# Editing a nanobody against a metal-binding protein

Target, a metal-binding protein: MNTELKEKLISKAEEMGVVDIVSFTVDQIEFDSRTLLKCMFGCEDWGNGNTCPSRPGSLKPWEYRKIFEEYSWGVIVHTNDKKLSQKISYELEELAFREGCYFAFSLSDCALCSECAGFNDESCRFPKQARPAFHSVGIDVFKTVRKFGLPIETLKKADEEKNWYSAVFVK

Starting nanobody, numbered sequentially like the target: QVQLVESGGGLVQAGGSLRLSCAASGSTVSKYIMGWYRQAPGKQRELVAAIRLSGSINYADSVKGRFTLSRDNAKNTVYLQMNSLKPEDTAVYYCNVLSLGEYWGQGTQVTVSS

Backbone model:
Amino acid sequence: MNTELKEKLISKAEEMGVVDIVSFTVDQIEFDSRTLLKCMFGCEDWGNGNTCPSRPGSLKPWEYRKIFEEYSWGVIVHTNDKKLSQKISYELEELAFREGCYFAFSLSDCALCSECAGFNDESCRFPKQARPAFHSVGIDVFKTVRKFGLPIETLKKADEEKNWYSAVFVK
Amino acid sequence: QVQLVESGGGLVQAGGSLRLSCAASGSTVSKYIMGWYRQAPGKQRELVAAIRLSGSINYADSVKGRFTLSRDNAKNTVYLQMNSLKPEDTAVYYCNVLSLGEYWGQGTQVTVSS
């Protein structure tokens, strides 16, 4: 039963050009509320993004953790392109929803706009499609994807291949 | 239903070698990201090596240069060649289909004596 849905998700991601896709159980996700410190004091865009933890009404990392722990499993999507990573995870969320997973929910670094409307104190242009990033919800993506042998490094060199991750919490 | 059977474990002296096998049935190993994990008593299960669809292989730092993961698609089997074994390598070794997540074998015990 889960295998059939997982294979549908994998096949769809492959059709869309994914590099790697893996399945996780929620206990494999590295929740770490310290990601909030990196957002607050390490990101120049703090206060400006509509999917950012600085958004009024945003939940705290420990509140997000409690919500995500209601799920049993999901998939992690690996691409070399930020926009593609978000597009794939959104499509997989929609597929999971159509297959009966009403609460399917994706994470991605938002790339729907060239500049987020929040930079001009405006509401999100795509409120149904925008999704928060791993670090915005208190997940350490580095430790998480390393558990699956997937590449991830800090961006230190201009010529290094970029690794972008998104995920879908399915059920 | 995917089933995984690990074999090739045993007792070996430090500096020795073992070759682990993971025979799969119910699906084709070439379709998926495959890997080996290990779990020592009292510790969490940790990744040893994984092979991606591209054929790229990532190894844990503790085994890099000593272990080699390979895949034989004709036999639907994944191997872990373990050389220069150390007592710290003592663990139960499990193979896994990382793409699907939940399919674990029973594991095979590797014990390295000093």

All structures and effects on binding described here are computed predictions, and none was measured.

## 1. Position 58

The first variant put phenylalanine in place of Asn58, a CDR2 residue that lay against target Gly149 and hydrogen-bonded to its backbone. The predicted verdict on binding was unfavorable, and the starting design remained the incumbent.

The ring still touched Gly149 but could not form the hydrogen bond. Binder Leu47 and Leu100 gained nonpolar contacts, while binder Arg52 stopped packing against target Asp20. The polar and packing losses probably outweighed the gains.

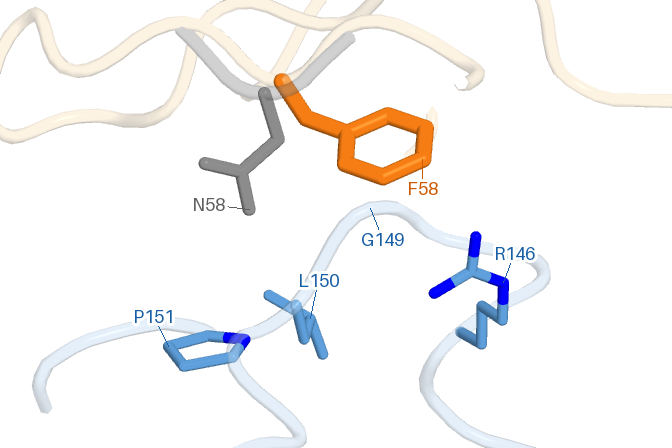
Phenylalanine (orange) in place of binder Asn58 (gray), with target residues Arg146 and Gly149 to Pro151 in blue. Here and below, any dashes link polar atoms that lie close in one sampled model; some don't hold up in repeat predictions, and the text doesn't count them.

## 2. Positions 33 and 99

Valine went in place of Ile33 in CDR1, which touched target Asp20, and threonine in place of Ser99 in CDR3, which paired backbone to backbone with target Ser23. This variant was predicted to bind better and became the incumbent.

Val33 reached both Asp20 and Val22 on the target's strand. Thr99 kept the pairing, packed against target Ile10 and Ile21, and hydrogen-bonded to the Ile21 backbone. Binder Leu53 and Leu98 also gained strand contacts, although Tyr32 and Tyr103 lost hydrogen bonds. A closer fit along the strand may explain the gain, but neither edit was tested alone.

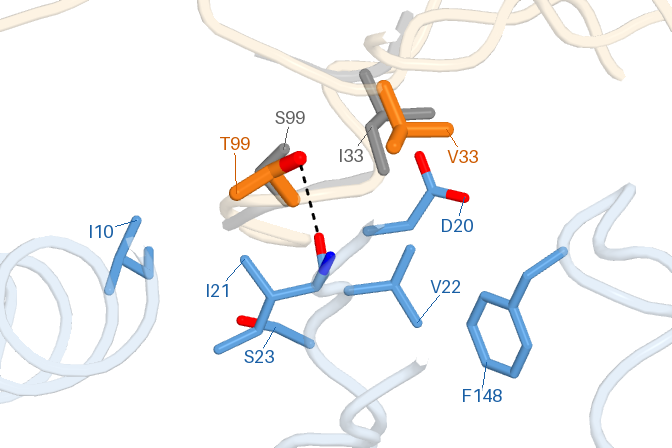
Binder Val33 and Thr99 with target Ile10, Asp20 to Ser23 and Phe148.

## 3. Positions 58 and 101

Aspartate went in place of Asn58, the partner of target Gly149, and glutamate in place of Gly101, a CDR3 residue that grazed target Ser23. Together they produced a large predicted loss in binding, and the incumbent stayed.

No reliable pose emerged. Aspartate lacks asparagine's hydrogen-bond donor, and glutamate adds bulk and charge where there was no side chain, so either could have been responsible.

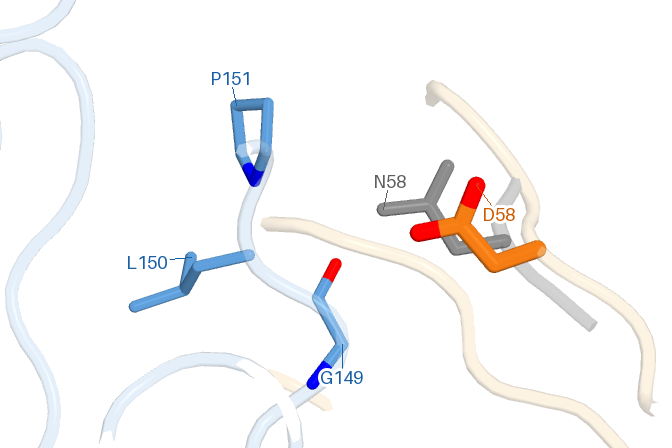
Aspartate in place of binder Asn58, with target Gly149, Leu150 and Pro151.

## 4. Position 102

This variant had aspartate in place of Glu102, which rested against target Met1 from CDR3. The edit left predicted binding about where it was and was not kept.

Asp102 retained that contact and added a salt bridge to target Lys6. An exposed ion pair may barely repay the cost of displacing water.

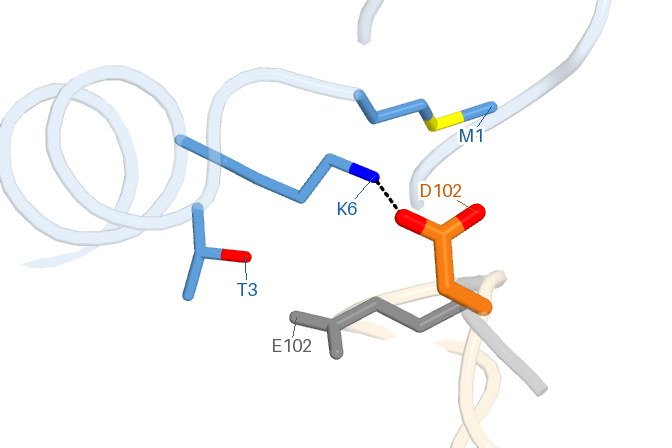
Aspartate in place of binder Glu102, with target Met1, Thr3 and Lys6.

## 5. Positions 53 and 101

Threonine went in place of Leu53 in CDR2, which packed against target Asp20 and bonded to it through its own backbone. Lysine went in place of Gly101, beside target Ser23. The computed verdict was strongly unfavorable, and both edits were dropped.

The model could not place the binder with confidence. Shorter threonine may have given up packing, or lysine may have crowded CDR3.

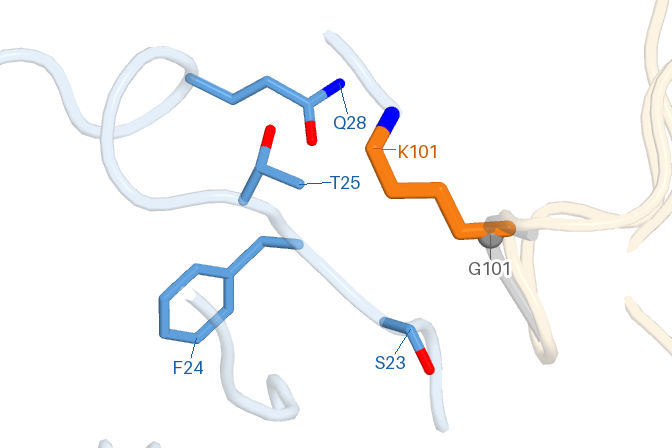
Lysine in place of binder Gly101, with target Ser23, Phe24, Thr25 and Gln28.

## 6. Positions 99 and 100

Valine went in place of Thr99, which engaged target Ile10, Ile21 and Ser23, and glutamine in place of Leu100, whose backbone bonded to target Lys6. The variant was expected to bind far worse than the incumbent and was discarded.

Its pose was uncertain. Valine has threonine's shape without the hydroxyl, so losing the bond to Ile21 is a plausible cause, though the glutamine may also have mattered.

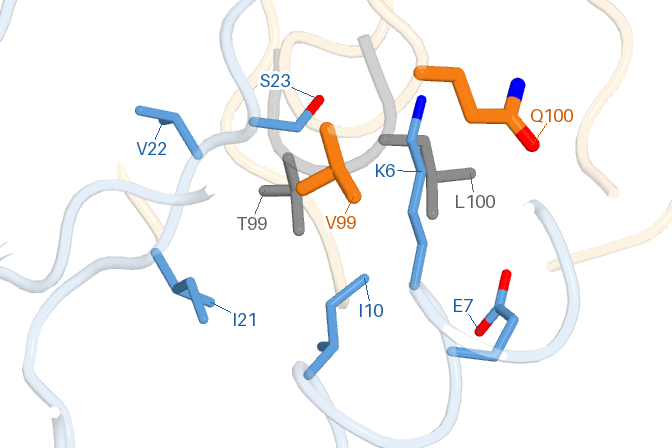
Binder Val99 and Gln100 with target Lys6, Glu7, Ile10 and Ile21 to Ser23.

## 7. Positions 101 and 102

Leucine went in place of Gly101, at the edge of target Ser23, and lysine in place of Glu102, which touched target Met1. The pair caused a large modelled loss in binding, so the incumbent stood.

No dependable complex was found. Leucine might have restricted a loop that needed glycine's flexibility, and lysine might have been repelled by target Lys6.

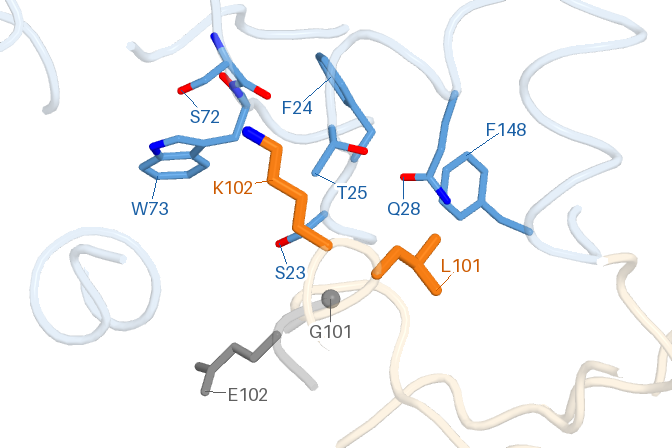
Binder Leu101 and Lys102, laid onto the incumbent's pose, with target residues including Ser23, Gln28 and Phe148.

## 8. Positions 52 and 101

Serine went in place of Arg52, a CDR2 residue that formed a salt bridge with target Asp20 and packed against Pro151. Isoleucine went in place of Gly101, near target Ser23. These edits shifted predicted binding sharply downward and were rejected.

The binder's placement was unresolved. Serine could not supply the salt bridge, but isoleucine at 101 was an equally possible cause.

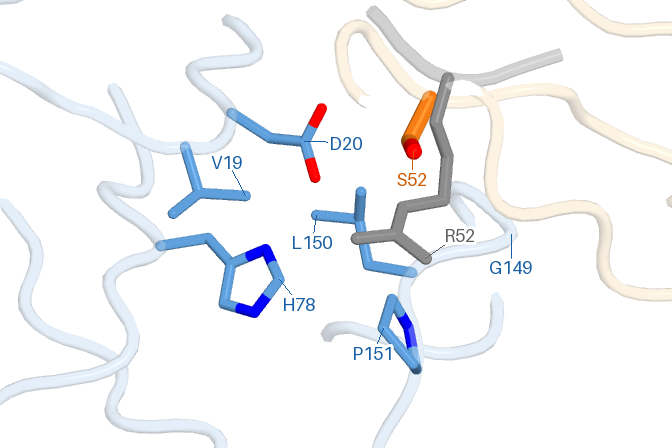
Serine in place of binder Arg52, with target residues including Asp20, His78 and Pro151.

## 9. Position 53

Phenylalanine went in place of Leu53, which had both packing and a backbone hydrogen bond with target Asp20. The predicted effect on binding was unfavorable, and leucine stayed.

Phe53 only brushed Asp20, and the hydrogen bond was gone. The broad, rigid ring probably could not settle as close to the strand.

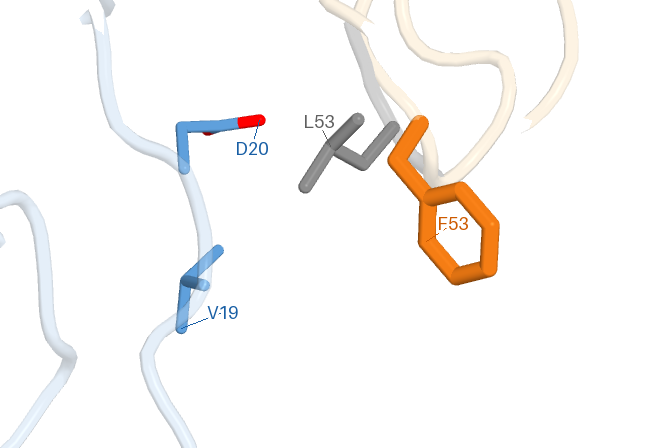
Phenylalanine in place of binder Leu53, with target Val19 and Asp20.

## 10. Position 52

This variant had aspartate in place of Arg52, the residue that contacted target Asp20 and Pro151. It was predicted to bind far worse, and the incumbent kept its arginine.

Asp52 put a negative charge close to Asp20, replacing attraction with likely repulsion and giving up arginine's packing. As a lone edit, it tied the loss directly to this position.

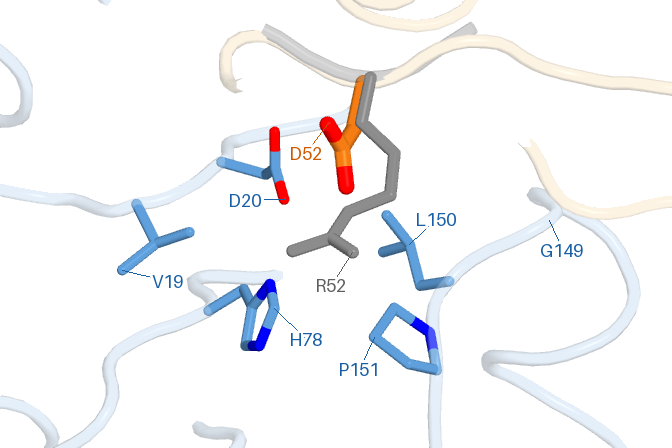
Aspartate in place of binder Arg52, with target residues including Asp20, Leu150 and Pro151.

## 11. Positions 98 and 99

Phenylalanine went in place of Leu98 in CDR3, which touched target Val22 and Phe148, and proline in place of Thr99, which touched target Ile10 and Ile21. Both old residues paired with the backbone of target Ser23. The edits brought a large computed loss in binding and were not retained.

No trustworthy pose resulted. Proline lacks a backbone NH and a hydroxyl, making it the likelier source of disruption.

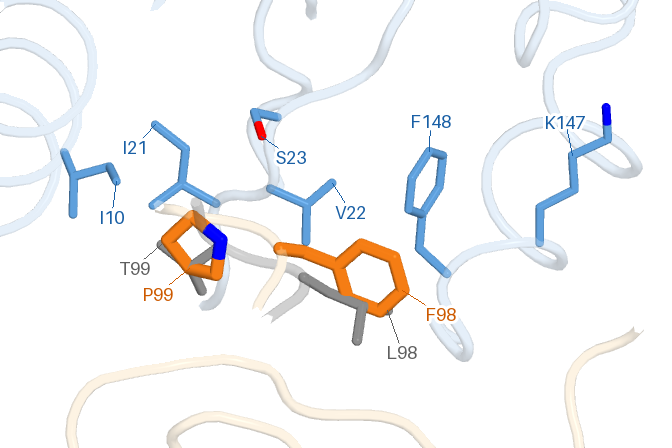
Binder Phe98 and Pro99 with target Ile10, Ile21 to Ser23, Lys147 and Phe148.

## 12. Position 53

Methionine went in place of Leu53, whose contacts were with target Asp20. The edit shifted predicted binding favorably and joined the incumbent.

Met53 preserved the packing and backbone bond while reaching Glu14 on a target helix. Binder Lys31 gained a salt bridge to Glu14, and binder Tyr103 recovered a hydrogen bond to target Thr3. A slender, flexible chain apparently spanned strand and helix where leucine and phenylalanine had not.

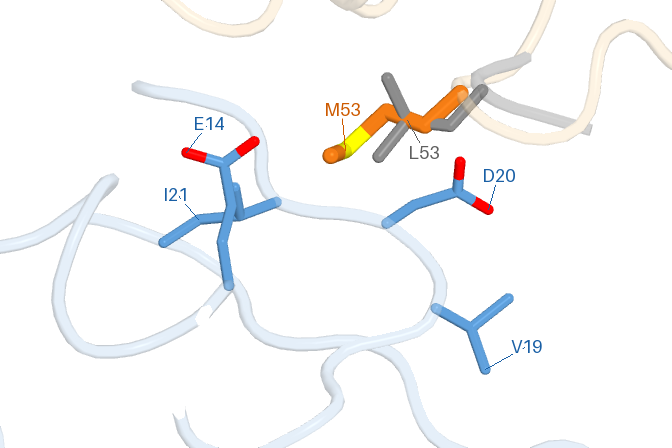
Methionine in place of binder Leu53, with target Glu14 and Val19 to Ile21.

## 13. Position 54

Leucine went in place of Ser54, a CDR2 residue in marginal contact with target Asp20. The predicted effect on binding was neutral, so serine remained.

Leu54 merely skimmed target Val19, probably burying too little surface to matter.

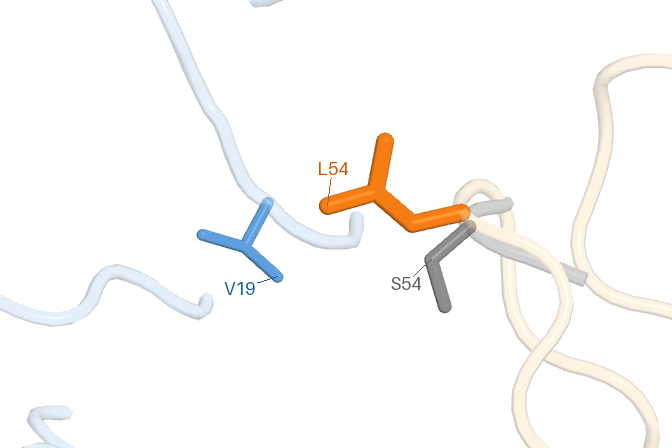
Leucine in place of binder Ser54, with target Val19.

## 14. Positions 50 and 98

Threonine went in place of Ala50 in CDR2, which scarcely reached target Phe148 and Gly149. Phenylalanine went in place of Leu98, which packed against target Val22 and Phe148. This variant was expected to bind better and became the incumbent.

Thr50 packed against Phe148 and Gly149 and hydrogen-bonded to the Phe148 backbone, while Phe98 kept leucine's partners. Binder Arg52 added contact with target Leo150's position in the loop, and binder Asn58 lost its bond to Gly149. Fuller packing around Phe148 probably helped, though the credit could not be divided. That Phe98 fitted here strengthened the suspicion of proline in variant 11.

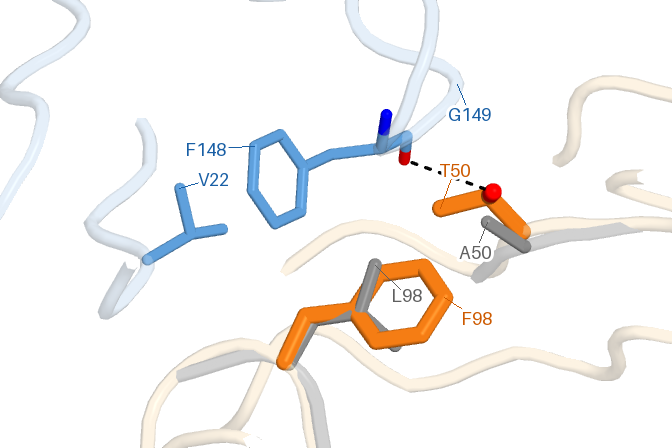
Binder Thr50 and Phe98 with target Val22, Phe148 and Gly149.

## 15. Positions 31 and 50

Serine went in place of Lys31, the CDR1 partner of target Glu14, and aspartate in place of Thr50, which bonded to the backbone of target Phe148. The pair produced a large predicted loss in binding and was set aside.

The pose was unreliable. Serine removed the charge needed for the salt bridge, while aspartate could not donate a hydrogen bond to a backbone carbonyl. Either may have been costly.

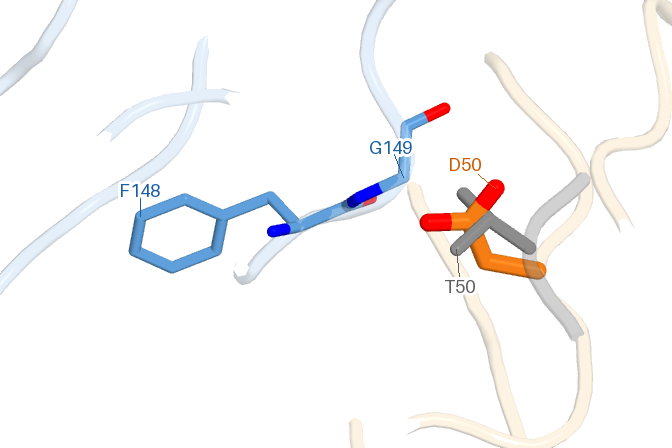
Aspartate in place of binder Thr50, laid onto the incumbent's pose, with target Phe148 and Gly149.

## 16. Positions 99 and 101

Isoleucine went in place of Thr99, which contacted target Ile10, Ile21 and Ser23, and glutamine in place of Gly101, which hardly touched Ser23. Modelled binding shifted far downward, and the incumbent was unchanged.

Ile99 kept Ile10 and one bond to Ser23 but lost Ile21 and the backbone pairing. Gln101 bonded to target Ser23 and Gln28 and packed against Phe148, and binder Tyr32 and Phe98 also gained bonds. However, binder Tyr37 lost its bond to target Lys147, and Thr50 lost its hold on Phe148. The new contacts seemingly came at the expense of more valuable ones.

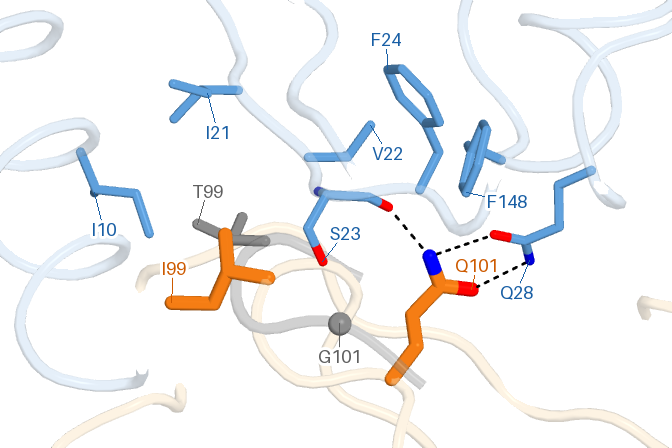
Binder Ile99 and Gln101 with target residues including Ile10, Ile21, Ser23, Gln28 and Phe148.

## What the predictions favored

The best design was variant 14: QVQLVESGGGLVQAGGSLRLSCAASGSTVSKYVMGWYRQAPGKQRELVATIRMSGSINYADSVKGRFTLSRDNAKNTVYLQMNSLKPEDTAVYYCNVFTLGEYWGQGTQVTVSS

It carried Val33, Thr50, Met53, Phe98 and Thr99, had a confidently modelled interface, and was predicted to bind far better than the start.

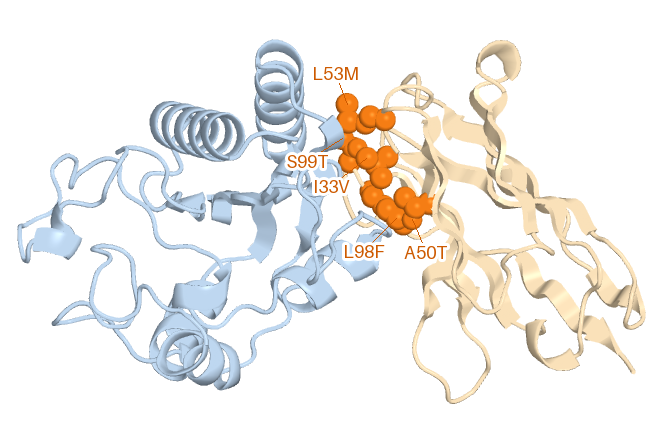
The final complex, with the target pale blue, the binder pale orange and the changed side chains as orange spheres.

The predictions favored a binder that gripped the target's strand from Asp20 to Ser23. Binder positions 98 and 99 supplied backbone pairing, with a large nonpolar side chain at 98 against Val22 and Phe148, and threonine at 99 offering both packing and a hydroxyl. Compact valine at 33 covered the strand, positively charged Arg52 met Asp20, and flexible Met53 reached target Glu14 alongside Lys31. Binder Thr50 and framework Tyr37 supplied hydrogen bonds to the target backbone at Phe148 and Lys147.

The predictions argued against a negative charge at binder position 52 and phenylalanine at 53 or 58. Every variant that replaced Gly101, Thr99 or Thr50 fared far worse, so keeping them looked prudent, although each such variant carried a second edit. The edits tried at the peripheral positions 54 and 102 made little difference on their own.